# Nanobody mutants against HypA

The target was the hydrogenase maturation factor HypA from Bacillota.

Target sequence: MHELAIMQSVVNVCEREAKSRGFRRVESITLSVGAVSGIVPECLYDFFPTAAKGSVAEGARLVTHTIPASIDCPDCGYSGEISGTECPRCGGWGYKLRQGREFYIESLEVE

Starting nanobody, numbered sequentially: QVQLVESGGGLVQAGGSLRLSCAASGSVDNIIAMGWYRQAPGKQRELVAAIFDSGLEEYADSVKGRFTISRDNAKNTVYLQMNSLKPGDTAVYYCNLERLRAFDLEDYWGQGTQVTVSS

The two are predicted to dock like this:
Amino acid sequence: MHELAIMQSVVNVCEREAKSRGFRRVESITLSVGAVSGIVPECLYDFFPTAAKGSVAEGARLVTHTIPASIDCPDCGYSGEISGTECPRCGGWGYKLRQGREFYIESLEVE
Amino acid sequence: QVQLVESGGGLVQAGGSLRLSCAASGSVDNIIAMGWYRQAPGKQRELVAAIFDSGLEEYADSVKGRFTISRDNAKNTVYLQMNSLKPGDTAVYYCNLERLRAFDLEDYWGQGTQVTVSS
């Protein structure tokens, strides 16, 4: 449900951009999706055809790029990616998430 | 900017009811969803209920049939009617608003309101 609503909003952006810039069709949509955003790319692919039906984005190719989760750890100075729940250098939990929760439209390819 | 103002929390006996409300103010456009999350001590924040711009509603399994989410679009206000409350519903309840503005997804959170259910 959440991913369908996201894809409906992405299509709405495509429709607004089409009116503003004068294109008639979107050929592809590239999204950047944070690894810890809670957004599941597989669900985006599943819901996109439904969301895009009858719009300028119908039939467009959907591409997702993963934004890896990364941290700044003040305890030991580590700055880099994380795949588990603790700082890979010191094992601490007090780090700050630098990226990985984002979601944005990276680009549109249009006709 | 969007600000979220919650109200309606408090102390209630098990089996009782509360109604939470959350008013969104500021430049409120391009909403995907508004909803409620909760966090009990020592637990992760979890979705309770969401209402999407389409009007579709989503509920956590633990609250289905007891909680009802609704929205007043004219006031940009979301409500959570909580019936048949259980001690396990005790938590801080947070209002959330999600929107896709321009090309970016944005989340806004309220400060939270305490709900305490006594046995």
């Amino acid at each position: 449900m959440h991913e369908l609503a996201i894809m409906q909003s992405v299509v709405n952006v495509c429709e607004r951009e089409a009116k503003s810039r004068g294109f008639r069709r979107v050929e592809s949509i590239t999204l950047s999706v944070g690894a810890v955003s809670g957004i599941v790319p597989e669900c985006l692919y599943d819901f996109f055809p439904t969301a895009a039906k009858g719009s300028v984005a119908e039939g467009a190719r959907l591409v997702t790029h993963t934004i890896p989760a990364s941290i700044d750890c003040p305890d030991c100075g580590y700055s880099g990616e994380i795949s588990g729940t603790e700082c890979p250098r010191c094992g601490g939990w007090g780090y700050k998430l630098r990226q990985g929760r984002e979601f944005y439209i990276e680009s549109l390819e249009v006709e | 900017q969007v600000q979220l103002v919650e109200s309606g929390g408090g102390l209630v006996q098990a089996g009782g009811s509360l109604r939470l409300s959350c008013a969104a103010s500021g430049s409120v456009d391009n909403i995907i969803a508004m909803g409620w999350y909760r966090q009990a001590p020592g637990k992760q924040r979890e979705l309770v209920a969401a209402i999407f711009d389409s009007g579709l509603e989503e509920y956590a399994d633990s609250v289905k049939g007891r909680f009802t989410i609704s929205r007043d679009n004219a006031k940009n206000t979301v409500y959570l009617q909580m019936n048949s409350l259980k001690p396990g519903d005790t938590a801080v309840y947070y209002c959330n608003l999600e929107r896709l503005r321009a090309f970016d997804l944005e989340d806004y959170w309220g400060q939270g309101t305490q709900v305490t259910v006594s046995s």

All structures were computed, and every statement about binding rests on a prediction, not a measurement.

## Glycine in place of Leu100

With glycine in place of Leu100 in CDR3, the nanobody was predicted to bind far more weakly. Leucine had rested on the target's helical Ser9, Val10 and Val13, and the mutant had no reliable pose. Removing the side chain probably uncovered this patch and loosened the loop.

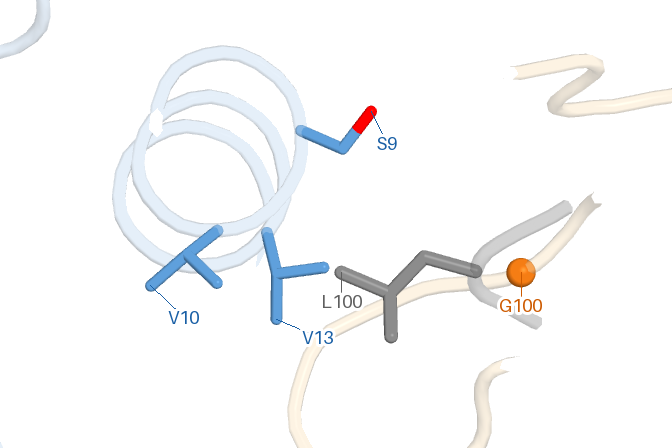
Glycine (orange) in place of Leu100 (gray), overlaid on the earlier pose beside target Ser9, Val10 and Val13 (blue). Each close-up shows one of several predicted models, with close polar atoms joined by dashes; the discussion ignores those that don't recur across predictions.

## Tryptophan in place of Phe103

Tryptophan in place of the nanobody's Phe103 was predicted to be advantageous, and this mutant became the current lead. Like phenylalanine, it contacted target Val13, Glu17 and Ile105 and formed a backbone hydrogen bond with Ile105. It also reached target Ser107 and Leu108 and hydrogen-bonded to Glu17, while the nanobody's Asp104 gained contact with target Tyr104. The larger indole, with its NH donor, seemed well suited to this site between helix and strand.

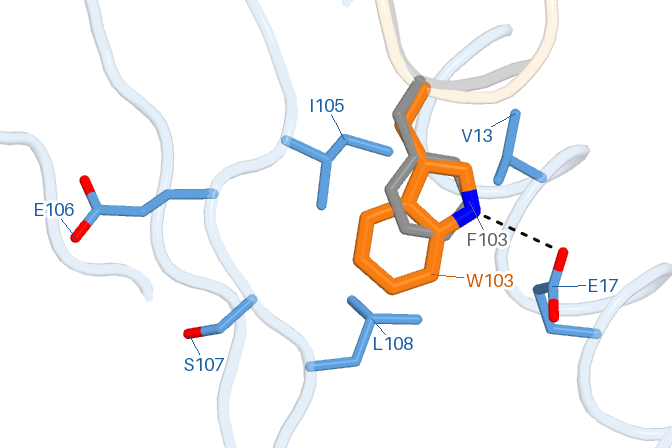
Tryptophan in place of Phe103, with target Val13, Glu17, Ile105, Ser107 and Leu108.

## Arginine in place of Ile32, serine in place of Leu100

Arginine in place of Ile32 in CDR1, together with serine in place of Leu100, was expected to give a much weaker binder. No dependable pose emerged. The original residues had covered the target helix from Ala5 to Val13, so polar replacements plausibly suited it poorly, though neither could be blamed individually.

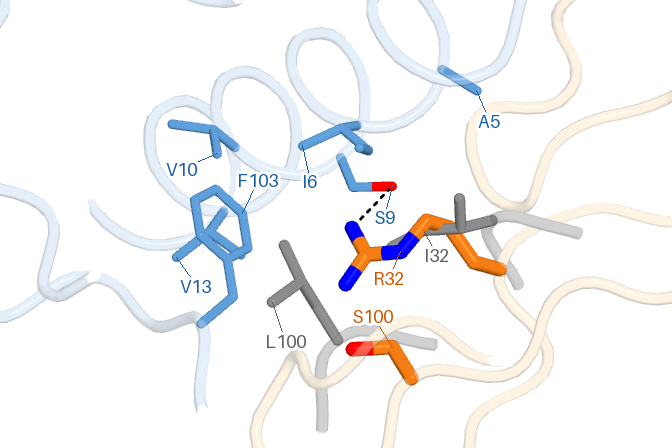
Arginine and serine in place of Ile32 and Leu100, with target Ala5, Ile6, Ser9, Val10 and Val13.

## Arginine in place of Leu105

The modelled interface deteriorated sharply with arginine in place of the nanobody's Leu105. Leucine had lain against target Phe103 and shared a backbone hydrogen bond with it. The mutant could not be placed confidently, perhaps because a long, charged side chain fitted that aromatic surface badly.

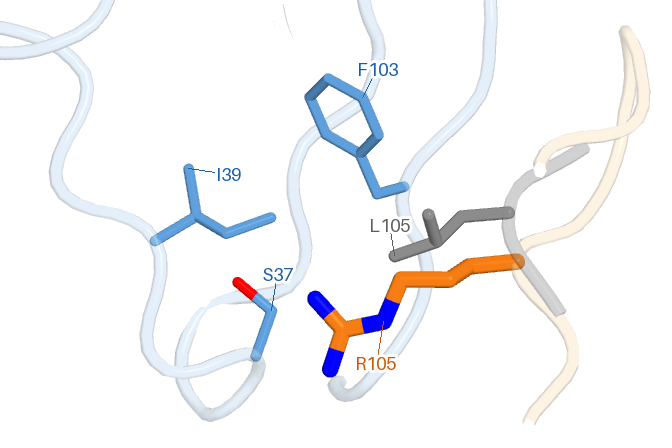
Arginine in place of Leu105, near target Ser37, Ile39 and Phe103.

## Valine in place of Leu105

Valine in place of the same leucine was also predicted to be very damaging, and the pose was again uncertain. Hydrophobicity alone was evidently insufficient: shorter and branched nearer the backbone, valine may have lacked the reach to cover target Phe103.

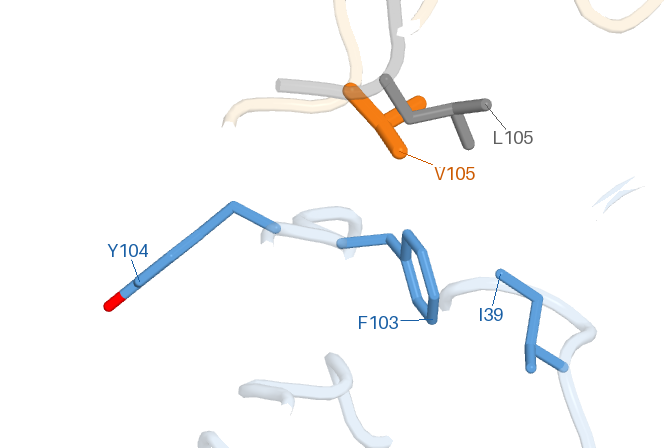
Valine in place of Leu105, near target Ile39, Phe103 and Tyr104.

## Leucine in place of Asn30, glutamine in place of Trp103

A nanobody with leucine in place of Asn30 and glutamine in place of Trp103 was predicted to bind much more weakly. It had no convincing pose. Leucine could not reproduce asparagine's hydrogen bond to target Arg16, and glutamine lacked tryptophan's broad ring, but the two effects were not separated.

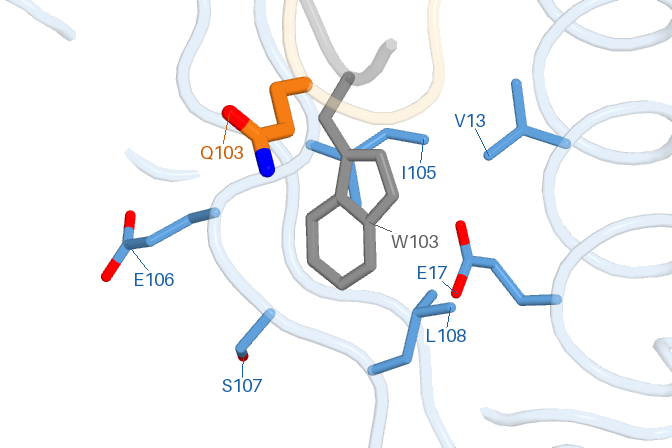
Glutamine in place of Trp103, overlaid on the earlier pose near target Val13, Glu17 and Ile105.

## Lysine in place of Glu98

With lysine in place of Glu98 in CDR3, the modelled interaction got far weaker. Glutamate had touched and hydrogen-bonded to target His2, whereas the mutant gave no trustworthy pose. Exchanging a hydrogen-bond acceptor for a positively charged donor probably spoiled that pairing.

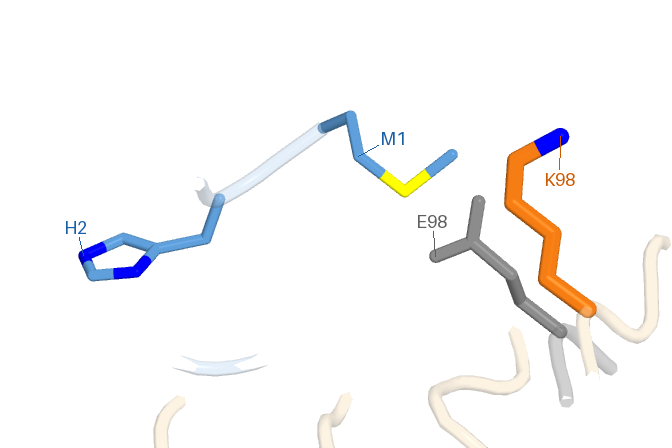
Lysine in place of Glu98, beside target Met1 and His2.

## Methionine in place of Glu98

Methionine in place of Glu98 was likewise expected to make a far weaker binder. It contacted target Ile6 instead of His2, and the nanobody's Trp103 lost its hydrogen bond to target Glu17. Both failed replacements suggested that the carboxylate mattered, so the current lead kept glutamate.

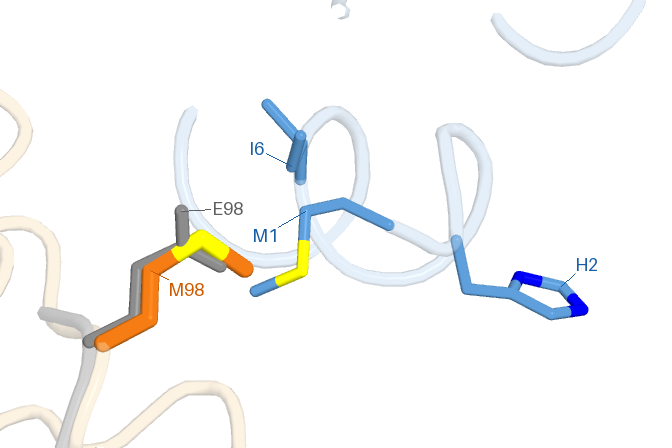
Methionine in place of Glu98, with target Met1, His2 and Ile6.

## Alanine in place of Ile32, phenylalanine in place of Leu56

Combining alanine in place of Ile32 with phenylalanine in place of Leu56 in CDR2 was predicted to be highly damaging. The binding position became uncertain. Isoleucine had covered target Ala5, Ile6 and Ser9, and leucine had met target Met1. Lost packing at the first site, crowding at the second, or both could have been responsible.

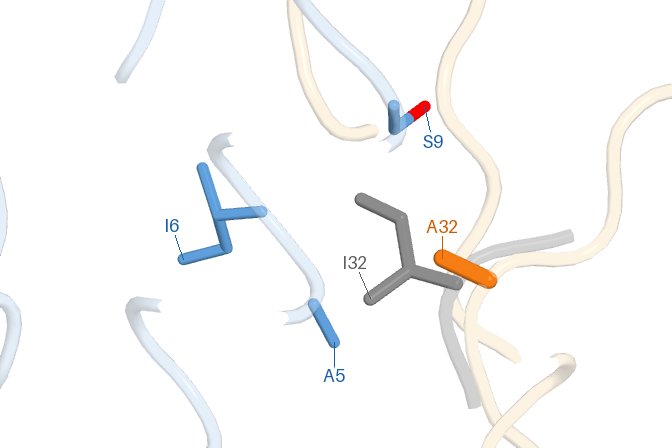
Alanine in place of Ile32, overlaid on the earlier pose beside target Ala5, Ile6 and Ser9.

## Methionine in place of Leu100

The modelled interface improved with methionine in place of the nanobody's Leu100, making this mutant the current lead. Methionine contacted only target Ser9, where leucine had also touched Val10 and Val13, so the contacts did not explain the gain. A flexible, unbranched nonpolar chain may simply have fitted more comfortably.

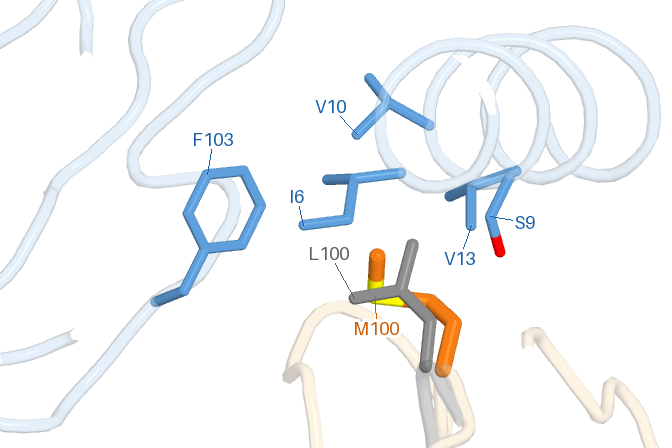
Methionine in place of Leu100, near target Ser9, Val10, Val13 and Phe103.

## Serine in place of Phe52

Serine in place of Phe52 in CDR2 was predicted to be tolerated, with little change. The ring had covered target Met1, His2 and Ala5, while serine only grazed Ala5. New contacts may have compensated: the nanobody's Met100 reached target Val13 and Ile105, and its Leu105 reached target Ile6. The current lead retained phenylalanine.

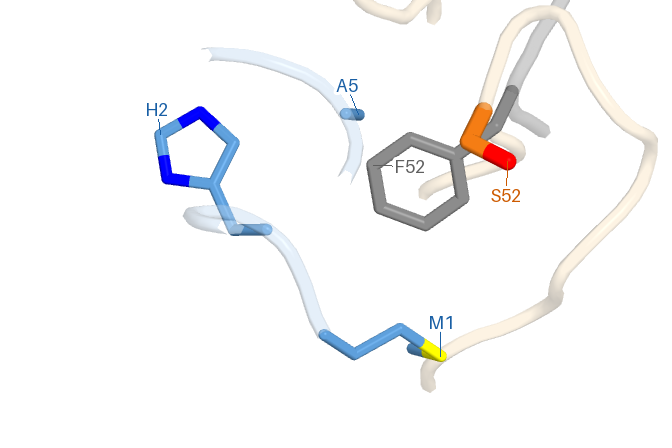
Serine in place of Phe52, with target Met1, His2 and Ala5.

## Leucine in place of Ile32

With leucine in place of Ile32, the nanobody was predicted to bind far more weakly. Leucine kept the current lead's contacts with target Ala5 and Ser9 and added Ile6, so lost contacts were not the explanation. Isoleucine's branching near the backbone may have mattered to the shape of CDR1.

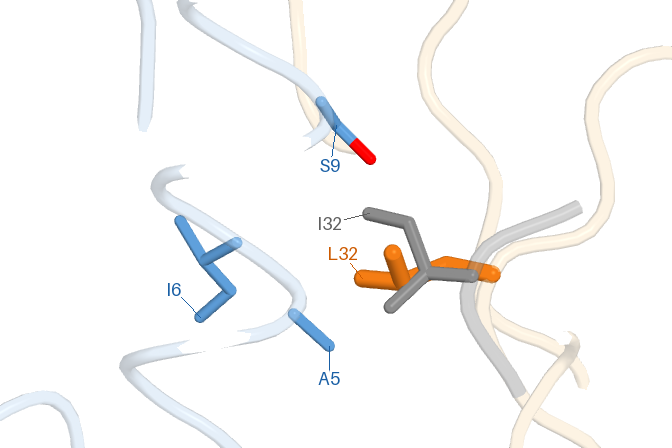
Leucine in place of Ile32, against target Ala5, Ile6 and Ser9.

## Aspartate in place of Met100

The modelled interaction got much weaker with aspartate in place of the nanobody's Met100. Methionine had lain against target Ser9, and the mutant found no reliable pose. Burying a short, charged side chain among the nearby nonpolar residues was probably costly.

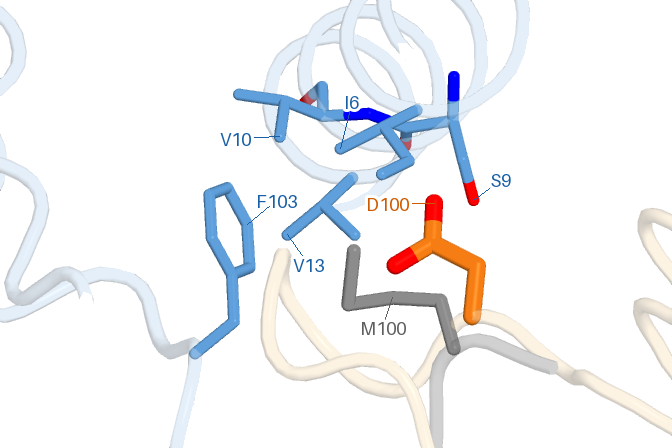
Aspartate in place of Met100, overlaid on the earlier pose near target Ser9, Val10 and Val13.

## Arginine in place of Trp103

Arginine in place of the nanobody's Trp103 was expected to give a far weaker binder. Although it could in principle have paired with target Glu17, no credible pose resulted. The site apparently needed an aromatic ring against target Val13 and Ile105 more than an opposite charge.

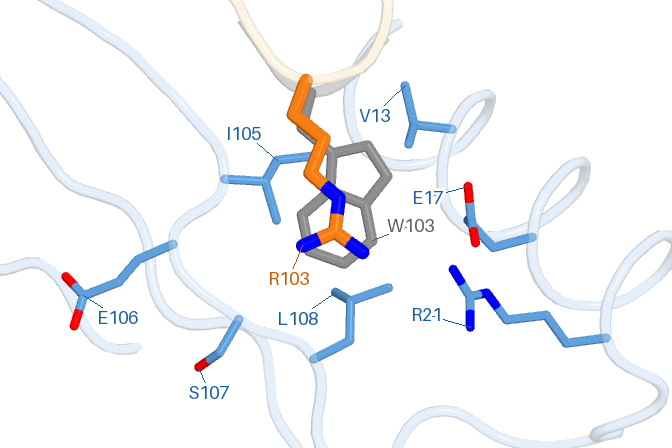
Arginine in place of Trp103, near target Val13, Glu17, Ile105 and Leu108.

## Histidine in place of Met100

Histidine in place of the nanobody's Met100 made the modelled interface deteriorate severely. The packing on target Ser9 gave way to an uncertain pose. A rigid, polar ring seemed a poor match for a position where only leucine and methionine had fared well.

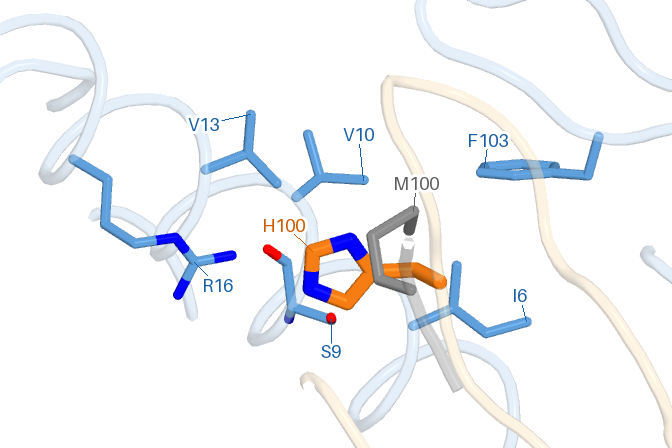
Histidine in place of Met100, overlaid on the earlier pose near target Ser9, Val13 and Phe103.

## Arginines in place of Asp104 and Asp107

With arginines in place of both Asp104 and Asp107 in CDR3, the nanobody was predicted to bind more tightly and became the current lead. Its Arg104 kept the contact with target Tyr104. Its Arg107 hydrogen-bonded to the backbone of the target's loop residues Ser37 and Arg101, whereas aspartate had made no lasting contact. Arginine's reach and donor groups suit backbone carbonyls, but neither mutation was tested alone.

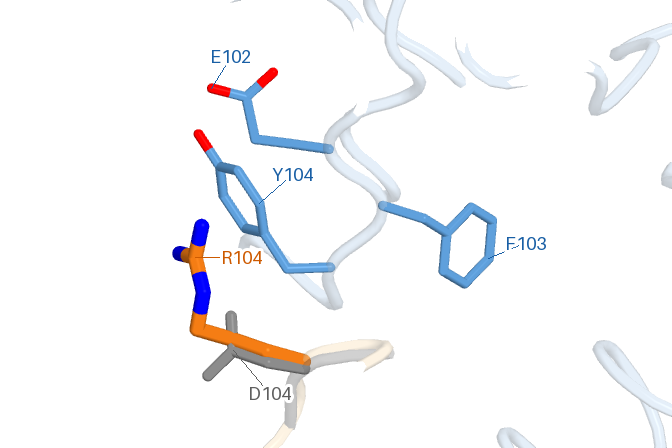
Arginine in place of Asp104, beside target Glu102, Phe103 and Tyr104.

## Isoleucine in place of Val28

Isoleucine in place of Val28 in CDR1 left predicted binding about the same and was not carried forward. Neither residue touched the target consistently, which probably explained the indifference.

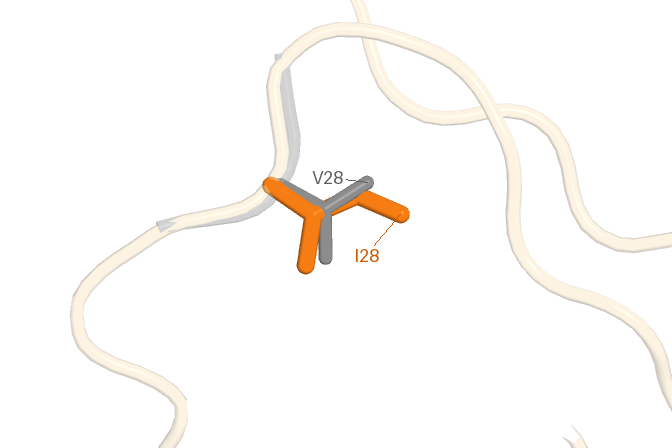
Isoleucine in place of Val28, with no target residue close enough to show.

## Serine in place of Asn30

Serine in place of the nanobody's Asn30 was predicted to be tolerated, without a clear gain, and the current lead stood. Asparagine by then only brushed target Arg16, and serine made no steady contact, suggesting that this interaction was dispensable.

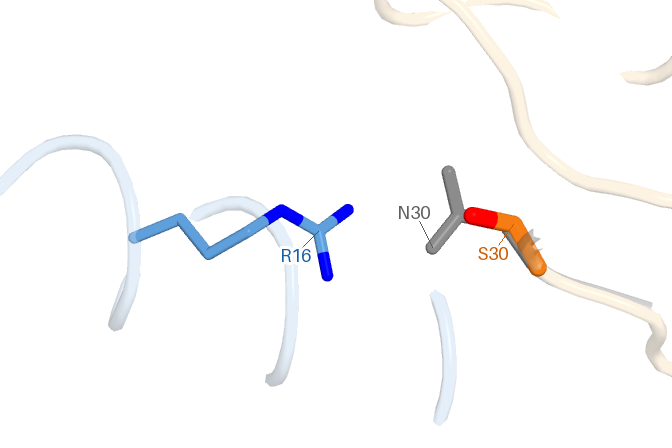
Serine in place of Asn30, near target Arg16.

## The final design

The best design carried Met100, Trp103, Arg104 and Arg107. It had a confidently modelled interface and was predicted to bind far more tightly than the starting nanobody.

Final sequence: QVQLVESGGGLVQAGGSLRLSCAASGSVDNIIAMGWYRQAPGKQRELVAAIFDSGLEEYADSVKGRFTISRDNAKNTVYLQMNSLKPGDTAVYYCNLERMRAWRLERYWGQGTQVTVSS

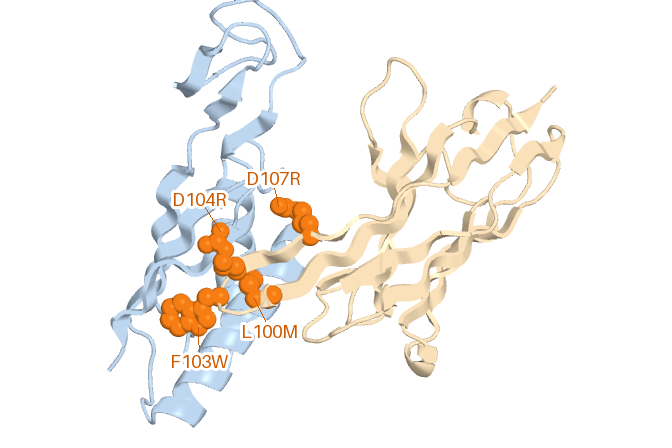
The final complex, with HypA pale blue, the nanobody pale orange and the changed side chains as orange spheres.

## What the predictions favored

The predictions favored a CDR3 that covered the target's first helix and hydrogen-bonded to the backbone of its strand at Phe103 and Ile105. On the nanobody, position 103 did best with tryptophan, which combined aromatic packing with a bond to target Glu17. Position 100 needed a sizeable nonpolar chain, preferably methionine. Glu98 against target His2, Leu105 against target Phe103 and Ile32 against target Ala5 and Ser9 were best left alone. Arginines at nanobody positions 104 and 107 helped as a pair, while positions 28, 30 and 52 each accepted a substitution.

The changes to avoid were polar or charged residues at the nonpolar CDR3 contacts, glycine at position 100 and loss of the carboxylate at position 98. Even conservative swaps at positions 32 and 105 were predicted to weaken binding greatly.